# Shaping a nanobody against a halobacterial output domain

The surface this nanobody covers is a stretch of β-strands and adjoining loops on a halobacterial output domain-containing protein from Marivita. It mixes hydrophobic side chains with polar and charged ones. All structures and changes in binding described here come from computer predictions of the interface, not from experiments.

Target sequence: MSECARTPVETSRCVIEAILRDLSDTYTGLDGGGIASITQDATWKYTVAIAREERLDLITYTVVLHDDGMVEITDRAKSTKSY

Starting nanobody: QVQLQESGGGLVQAGGSLRLSCAASGSIVSSYSVTWYRQAPGKQREWVATMASNGETPYASSVEGRFTLSRDNAKNTVYLQMNSLKPEDTAVYYCNLYRNGENYWGQGTQVTVSS

Predicted starting complex, target first:
């Protein structure tokens, strides 16, 4: 079995790494804050909150881990939340 | 050689139901991820739901609560039960099996939901 499927911690590491890489490709500007939280909403769903001056930007990722350890981001749902 | 065959598509009224089947040969569906995608005319292909090899079933937010995946290992088949269908669900539905870095696709089945 792949390293990413070996333990729950290794699974989480691989998923979080994929999310961070996706964020780096998407959030290239220097305005605003960084990641305020990463929350696992369900086995395959993670919400990233990005701090802005007067709001949180929320990105909910749907992530699938394949047998060979490849992590696939299959959906990105964006929303905002006022403080 | 892995081959996938979708079936079960058709024309249905809004609010109706359909069950799609993805039957595989040349690979065991329970050993790999099997995914449904859909593509409407003029739109990019959209992920719908995945049956993970461990049996977990993530769904796209647009279909969660309305669509249900299941698997019959004896028939080597994954099913997509589609309830409460909307015109927005109109698309060609494709089954995909991911194995060892390779994607295997069926030819697709048309689902048309009339208002």
């Amino acid at each position: 079995m792949s390293e990413c499927a070996r333990t729950p911690v290794e699974t989480s590491r691989c998923v979080i790494e994929a999310i961070l890489r996706d964020l780096s490709d998407t959030y290239t500007g220097l305005d605003g804050g960084g990641i305020a939280s990463i929350t696992q909403d369900a086995t395959w769903k993670y919400t990233v909150a990005i701090a802005r001056e007067e709001r949180l930007d929320l990105i909910t990722y749907t992530v699938v881990l394949h047998d060979d350890g490849m992590v696939e981001i299959t959906d990105r749902a964006k929303s905002t939340k006022s403080y | 050689q892995v081959q996938l065959q979708e079936s079960g598509g058709g024309l249905v009224q809004a609010g109706g139901s359909l069950r799609l089947s993805c039957a595989a040969s040349g690979s065991i569906v329970s050993s790999y991820s099997v995914t449904w995608y859909r593509q409407a005319p003029g739109k990019q292909r959209e992920w719908v739901a995945t049956m993970a090899s461990n049996g977990e079933t993530p769904y796209a937010s647009s279909v969660e609560g309305r669509f249900t995946l299941s698997r019959d290992n004896a028939k080597n088949t994954v099913y997509l039960q589609m309830n409460s269908l909307k015109p927005e669900d109109t698309a060609v539905y494709y089954c995909n099996l991911y194995r060892n870095g390779e994607n295997y696709w069926g030819q697709g089945t048309q689902v048309t939901v009339s208002s």

Residues are numbered sequentially along each chain, not by an antibody scheme. Each mutant is made from, and compared with, the current lead, which is initially the starting nanobody.

## The binding loops and the target's acidic loop

The first mutant, S31M, replaces a CDR1 serine that only grazes target Asp67. The modelled interaction gets weaker, and no reliable binding orientation emerges. So marginal a contact does not explain the loss.

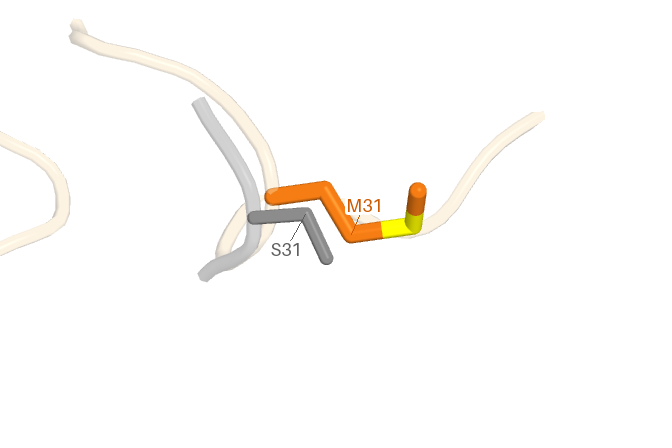
S31M overlaid on the lead's pose, with no target residue near enough to draw; close-ups show old side chains in gray, new ones in orange and target residues in blue. In every panel, a dashed line is a polar contact in that particular model; only those that persist from model to model count as bonds in the text.

Y32R and S53D come together. In the nanobody, Tyr32 brushes target Asp67, while Ser53 of CDR2 hydrogen-bonds to it. The pair is expected to reduce affinity and leaves the placement uncertain. An aspartate at 53 might repel Asp67, but neither change is tested alone.

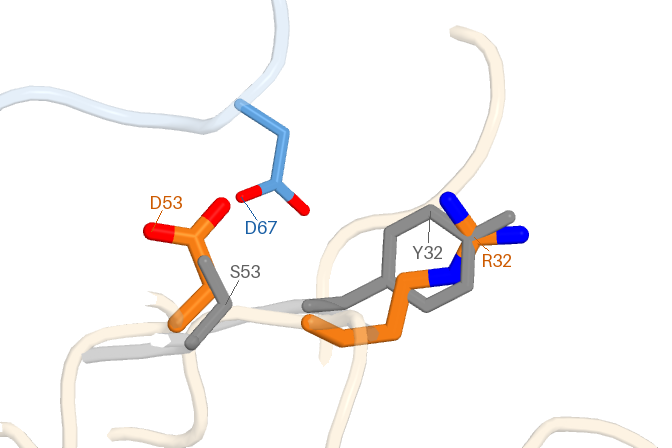
Y32R and S53D overlaid on the lead's pose, beside target Asp67.

Y98F removes the hydroxyl from a CDR3 tyrosine that lies against target His66 and Met70 and hydrogen-bonds to Asp68. Predicted binding weakens, with no well-defined complex. Because phenylalanine keeps the ring, the lost hydrogen bond is the likely cause.

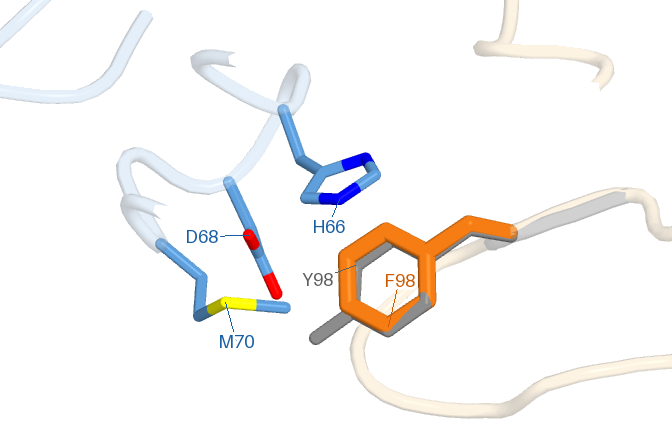
Y98F overlaid on the lead's pose, with target His66, Asp68 and Met70.

T57M alters a CDR2 threonine that has no consistent contact with the target. The modelled interaction stays about the same. Methionine finds no steady partner either, and the lead keeps its threonine.

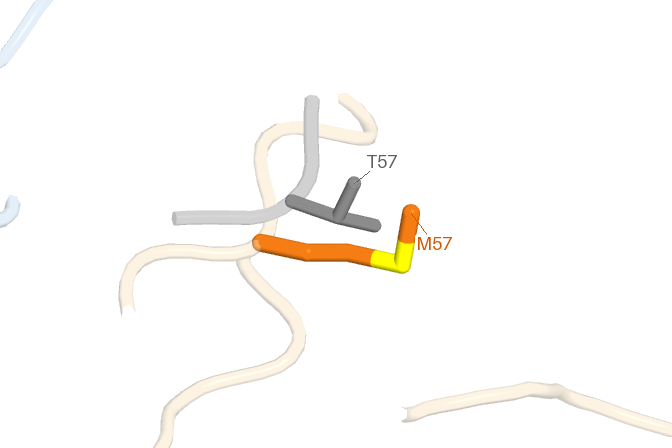
T57M, with no target residue near enough to draw.

Its neighbors change next, in E56D with P58V. Nanobody Glu56 rests against target Thr43 and Trp44, and Pro58 against Trp44. This mutant is expected to reduce affinity, and the model cannot place it with confidence. Shortening one side chain while removing a rigid proline may disturb the fit, although their effects cannot be separated here.

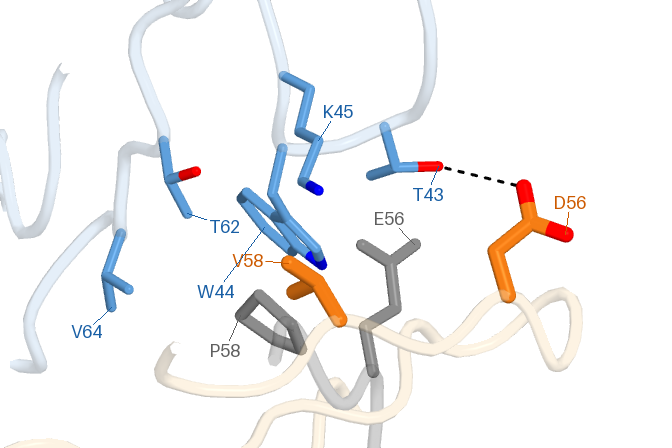
E56D and P58V, with target Thr43, Trp44, Lys45, Thr62 and Val64.

In CDR3, N100K replaces an asparagine at the fringe of target Asp68. The computed interaction gets weaker and its geometry becomes doubtful. The contacts offer no explanation, but a positive charge near an acid is evidently not enough.

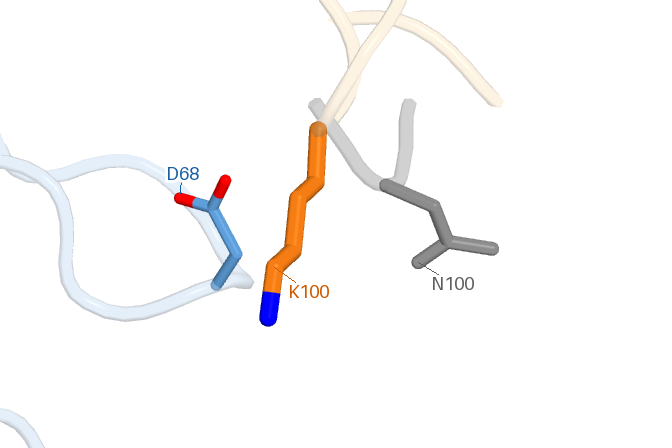
N100K beside target Asp68.

## CDR1 and CDR3 around Asp67 and Glu72

N103R changes a CDR3 asparagine with no steady target partner. The modelled interaction gets much stronger, and this mutant becomes the current lead. Arg103 forms a salt bridge with target Glu72, which loses its hydrogen bond to framework Tyr37. Target Asp67 also changes partners, giving up Ser53 for contact with Tyr32 and a backbone hydrogen bond with Asn100. Arginine's long reach and positive charge probably drive the gain.

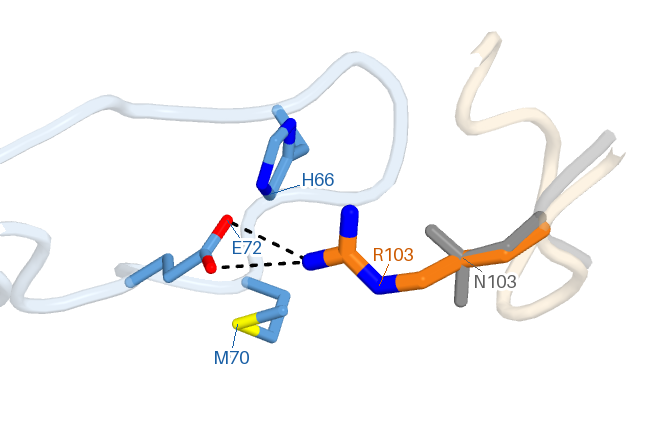
N103R, with target His66, Met70 and Glu72.

Y32N removes the CDR1 ring that now lies against target Asp67. The change is expected to reduce affinity. Asn32 scarcely reaches Asp67, and the nanobody loses both the Asn100 backbone bond and the contact of Glu56 with target Thr43, although the Tyr37 and Ser53 hydrogen bonds return. The ring may help hold the newer arrangement in place.

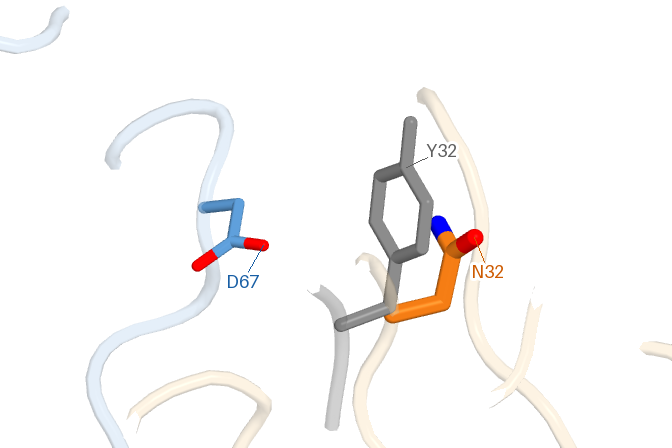
Y32N beside target Asp67.

Y98S trims the nanobody tyrosine that contacts target His66, Asp68 and Met70 and hydrogen-bonds to Asp68. Modelled binding is far weaker, and no dependable pose remains. Serine has a hydroxyl, but is presumably too short to deliver it or to cover the same surface.

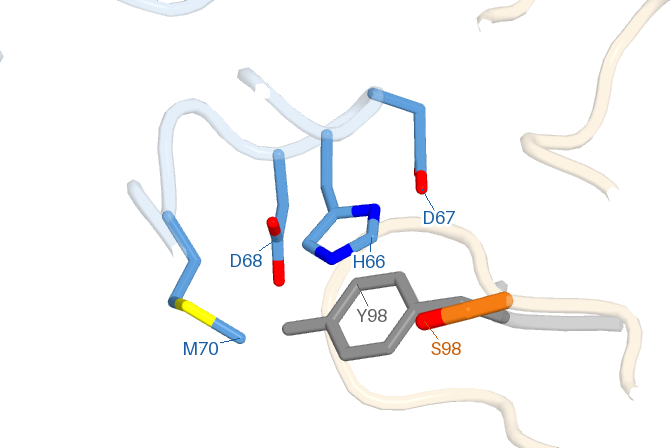
Y98S overlaid on the lead's pose, with target His66, Asp67, Asp68 and Met70.

The next mutant combines S33L and R103K. Ser33 of CDR1 hydrogen-bonds to target His66, and Arg103 pairs with Glu72. A large drop in affinity is predicted, with the orientation unresolved. Leucine cannot make serine's side-chain hydrogen bond, and lysine keeps the charge but lacks arginine's reach and forked tip. Either could be responsible.

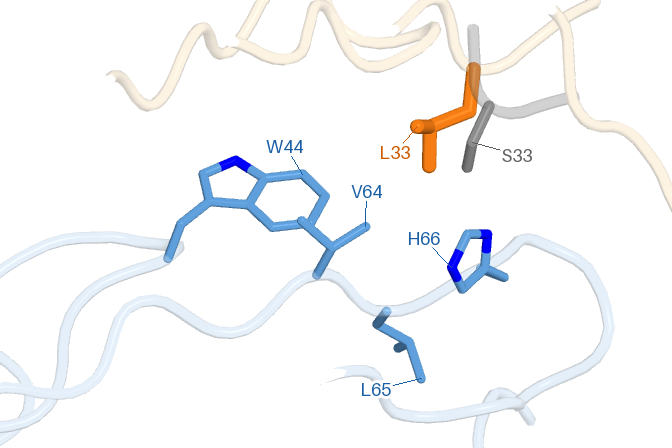
S33L, with target Trp44, Val64, Leu65 and His66.

Y32Q puts a longer amide than asparagine in place of the ring that contacts target Asp67. The modelled interaction gets weaker. Gln32 makes only glancing contact, and the Asn100 backbone bond to Asp67 disappears again. Both amides thus seem poor substitutes for tyrosine's broad, flat surface.

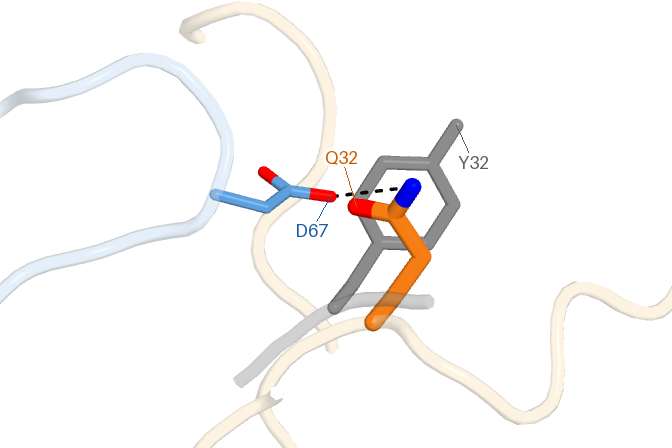
Y32Q beside target Asp67.

## The Trp44 patch and the CDR3 contacts

E56D now appears alone, shortening the nanobody glutamate that rests on target Thr43 and Trp44. It is expected to enhance affinity and is carried forward alongside N103R. Asp56 keeps the Trp44 contact and adds a hydrogen bond to Thr43. The shorter side chain probably positions its carboxylate better, a benefit not apparent when it accompanied P58V in the starting nanobody.

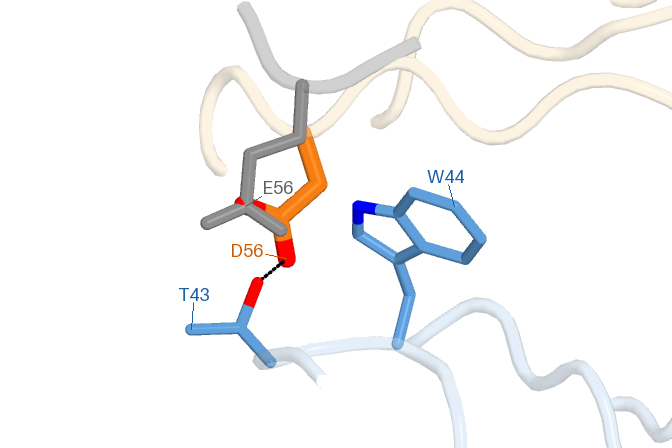
E56D, with target Thr43 and Trp44.

D56I and Y98L replace two hydrogen-bonding residues with aliphatic ones. Asp56 engages target Thr43 and Trp44, while Tyr98 engages His66, Asp68 and Met70. The computed interaction becomes much weaker, and no convincing complex forms in the model. Neither new side chain can hydrogen-bond, so the loss may arise at either site or both.

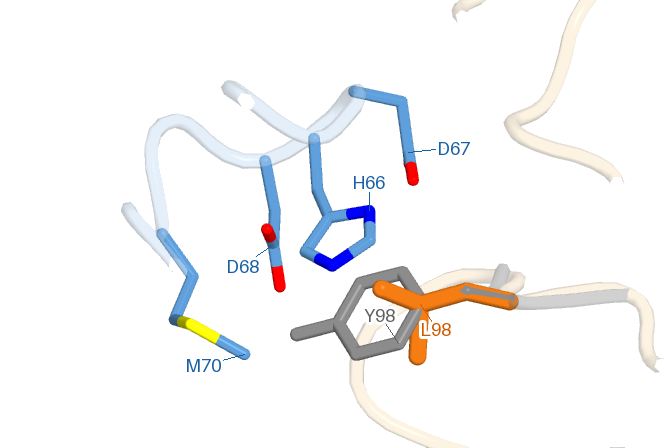
Y98L overlaid on the lead's pose, with target His66, Asp67, Asp68 and Met70.

P58A shrinks the CDR2 proline lying against target Trp44. This is expected to reduce affinity sharply. Ala58 still touches Trp44, but the nanobody shifts: its Thr50 and Ala52 meet that ring, and Ser53 regains its bond to target Asp67. Meanwhile, Tyr32 and Asn100 let go of Asp67, and Gly101 loses its backbone bond to Asp68. Alanine may be too small to maintain the spacing these contacts need.

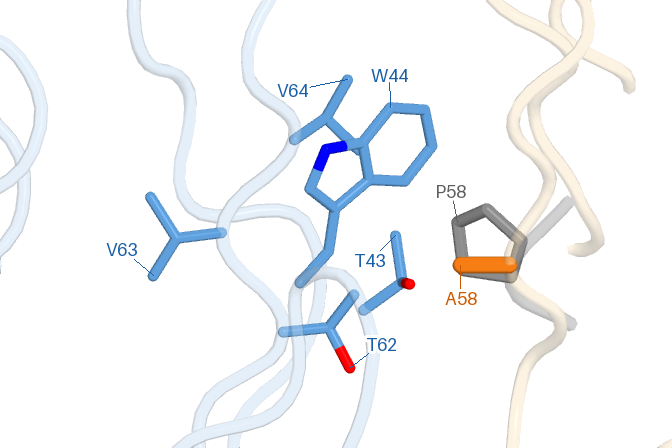
P58A, with target Thr43, Trp44, Thr62, Val63 and Val64.

R103F puts an aromatic ring in place of the arginine paired with target Glu72. Much weaker binding is predicted. Phe103 settles against target Met70 and Tyr37 recovers its bond to Glu72, while the Asn100 backbone bond to Asp67 is lost. Hydrophobic contact apparently cannot make up for the salt bridge.

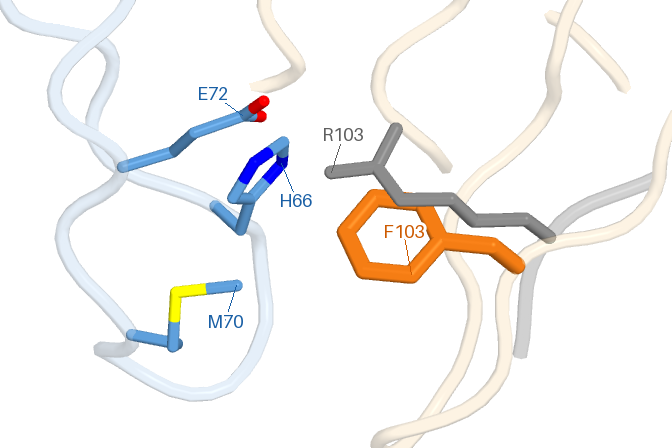
R103F, with target His66, Met70 and Glu72.

G101A adds a methyl group where the CDR3 backbone hydrogen-bonds to target Asp68. Expected affinity is essentially unchanged. The bond survives, as is reasonable for one that needs no side chain, and the lead retains glycine.

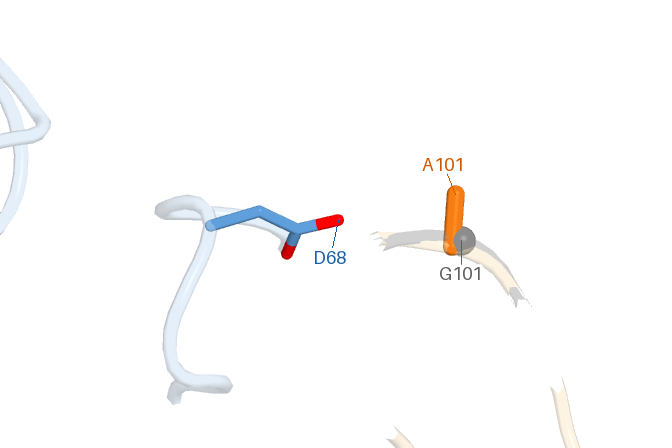
G101A beside target Asp68.

A52M and P58V both alter CDR2, where Ala52 just reaches target Val64 and Leu65 and Pro58 contacts Trp44. The modelled interaction gets stronger, and both changes enter the lead. Met52 nestles against Trp44, Val64 and Leu65, Val58 preserves the Trp44 contact, and Asp56 gains a hydrogen bond to Trp44. Fuller coverage of this hydrophobic patch is a plausible reason, though neither change can be credited alone. E56D and P58V, unfavorable together in the starting nanobody, now coexist in the lead, which suggests that their effect depends on the surrounding residues.

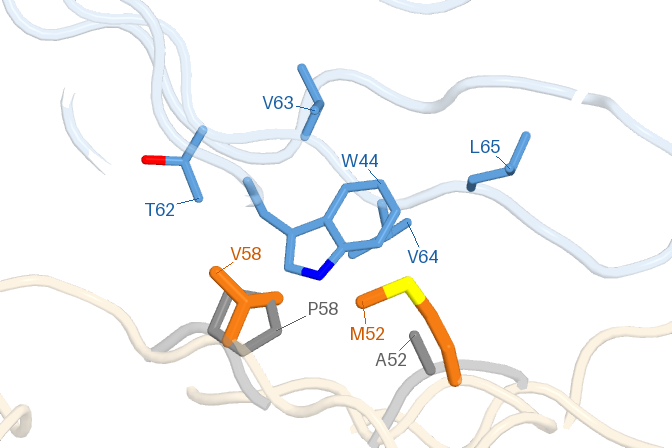
A52M and P58V, with target Trp44, Thr62, Val63, Val64 and Leu65.

## The whole interface

The best design carries A52M, E56D, P58V and N103R. Its interface is confidently predicted, and its modelled interaction is far stronger than that of the starting nanobody.

Final nanobody: QVQLQESGGGLVQAGGSLRLSCAASGSIVSSYSVTWYRQAPGKQREWVATMMSNGDTVYASSVEGRFTLSRDNAKNTVYLQMNSLKPEDTAVYYCNLYRNGERYWGQGTQVTVSS

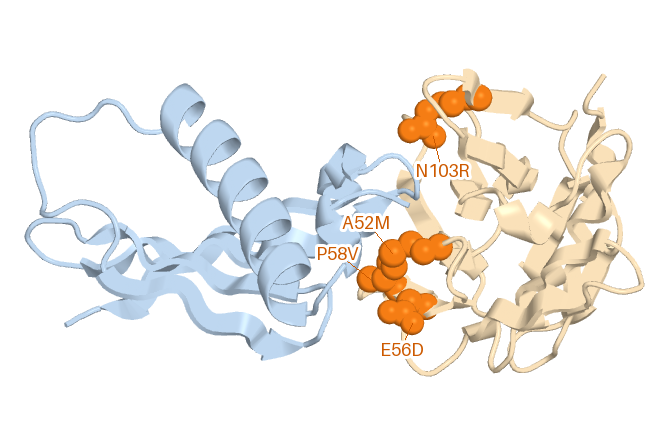
The final complex, with the target in pale blue, the nanobody in pale orange and the side chains that differ from the start as orange spheres.

The predictions favor hydrophobic bulk over the target's Trp44, Val64 and Leu65, supplied by nanobody Met52 and Val58, with a short hydrogen-bonding aspartate at 56 beside them. They also favor arginine at 103 to pair with target Glu72, and tyrosine at 98, whose ring covers His66 and Met70 while its hydroxyl reaches Asp68. Tyrosine is preferred at 32, near target Asp67, and Ser33 is best left to hydrogen-bond with His66.

Other nanobody contacts persist but are never varied: Trp47 against target Thr62, Thr74 and Asp75, Thr50 against Val64, and Glu64 in a salt bridge with Lys45. Positions 57 and 101 tolerate the changes tried without gain.

The predictions argue against removing the ring or hydroxyl at 98, putting an amide at 32, shrinking 58 to alanine, or trading Arg103 for a hydrophobic ring. They also disfavor methionine at 31 and lysine at 100, at the edge of the target's acidic loop.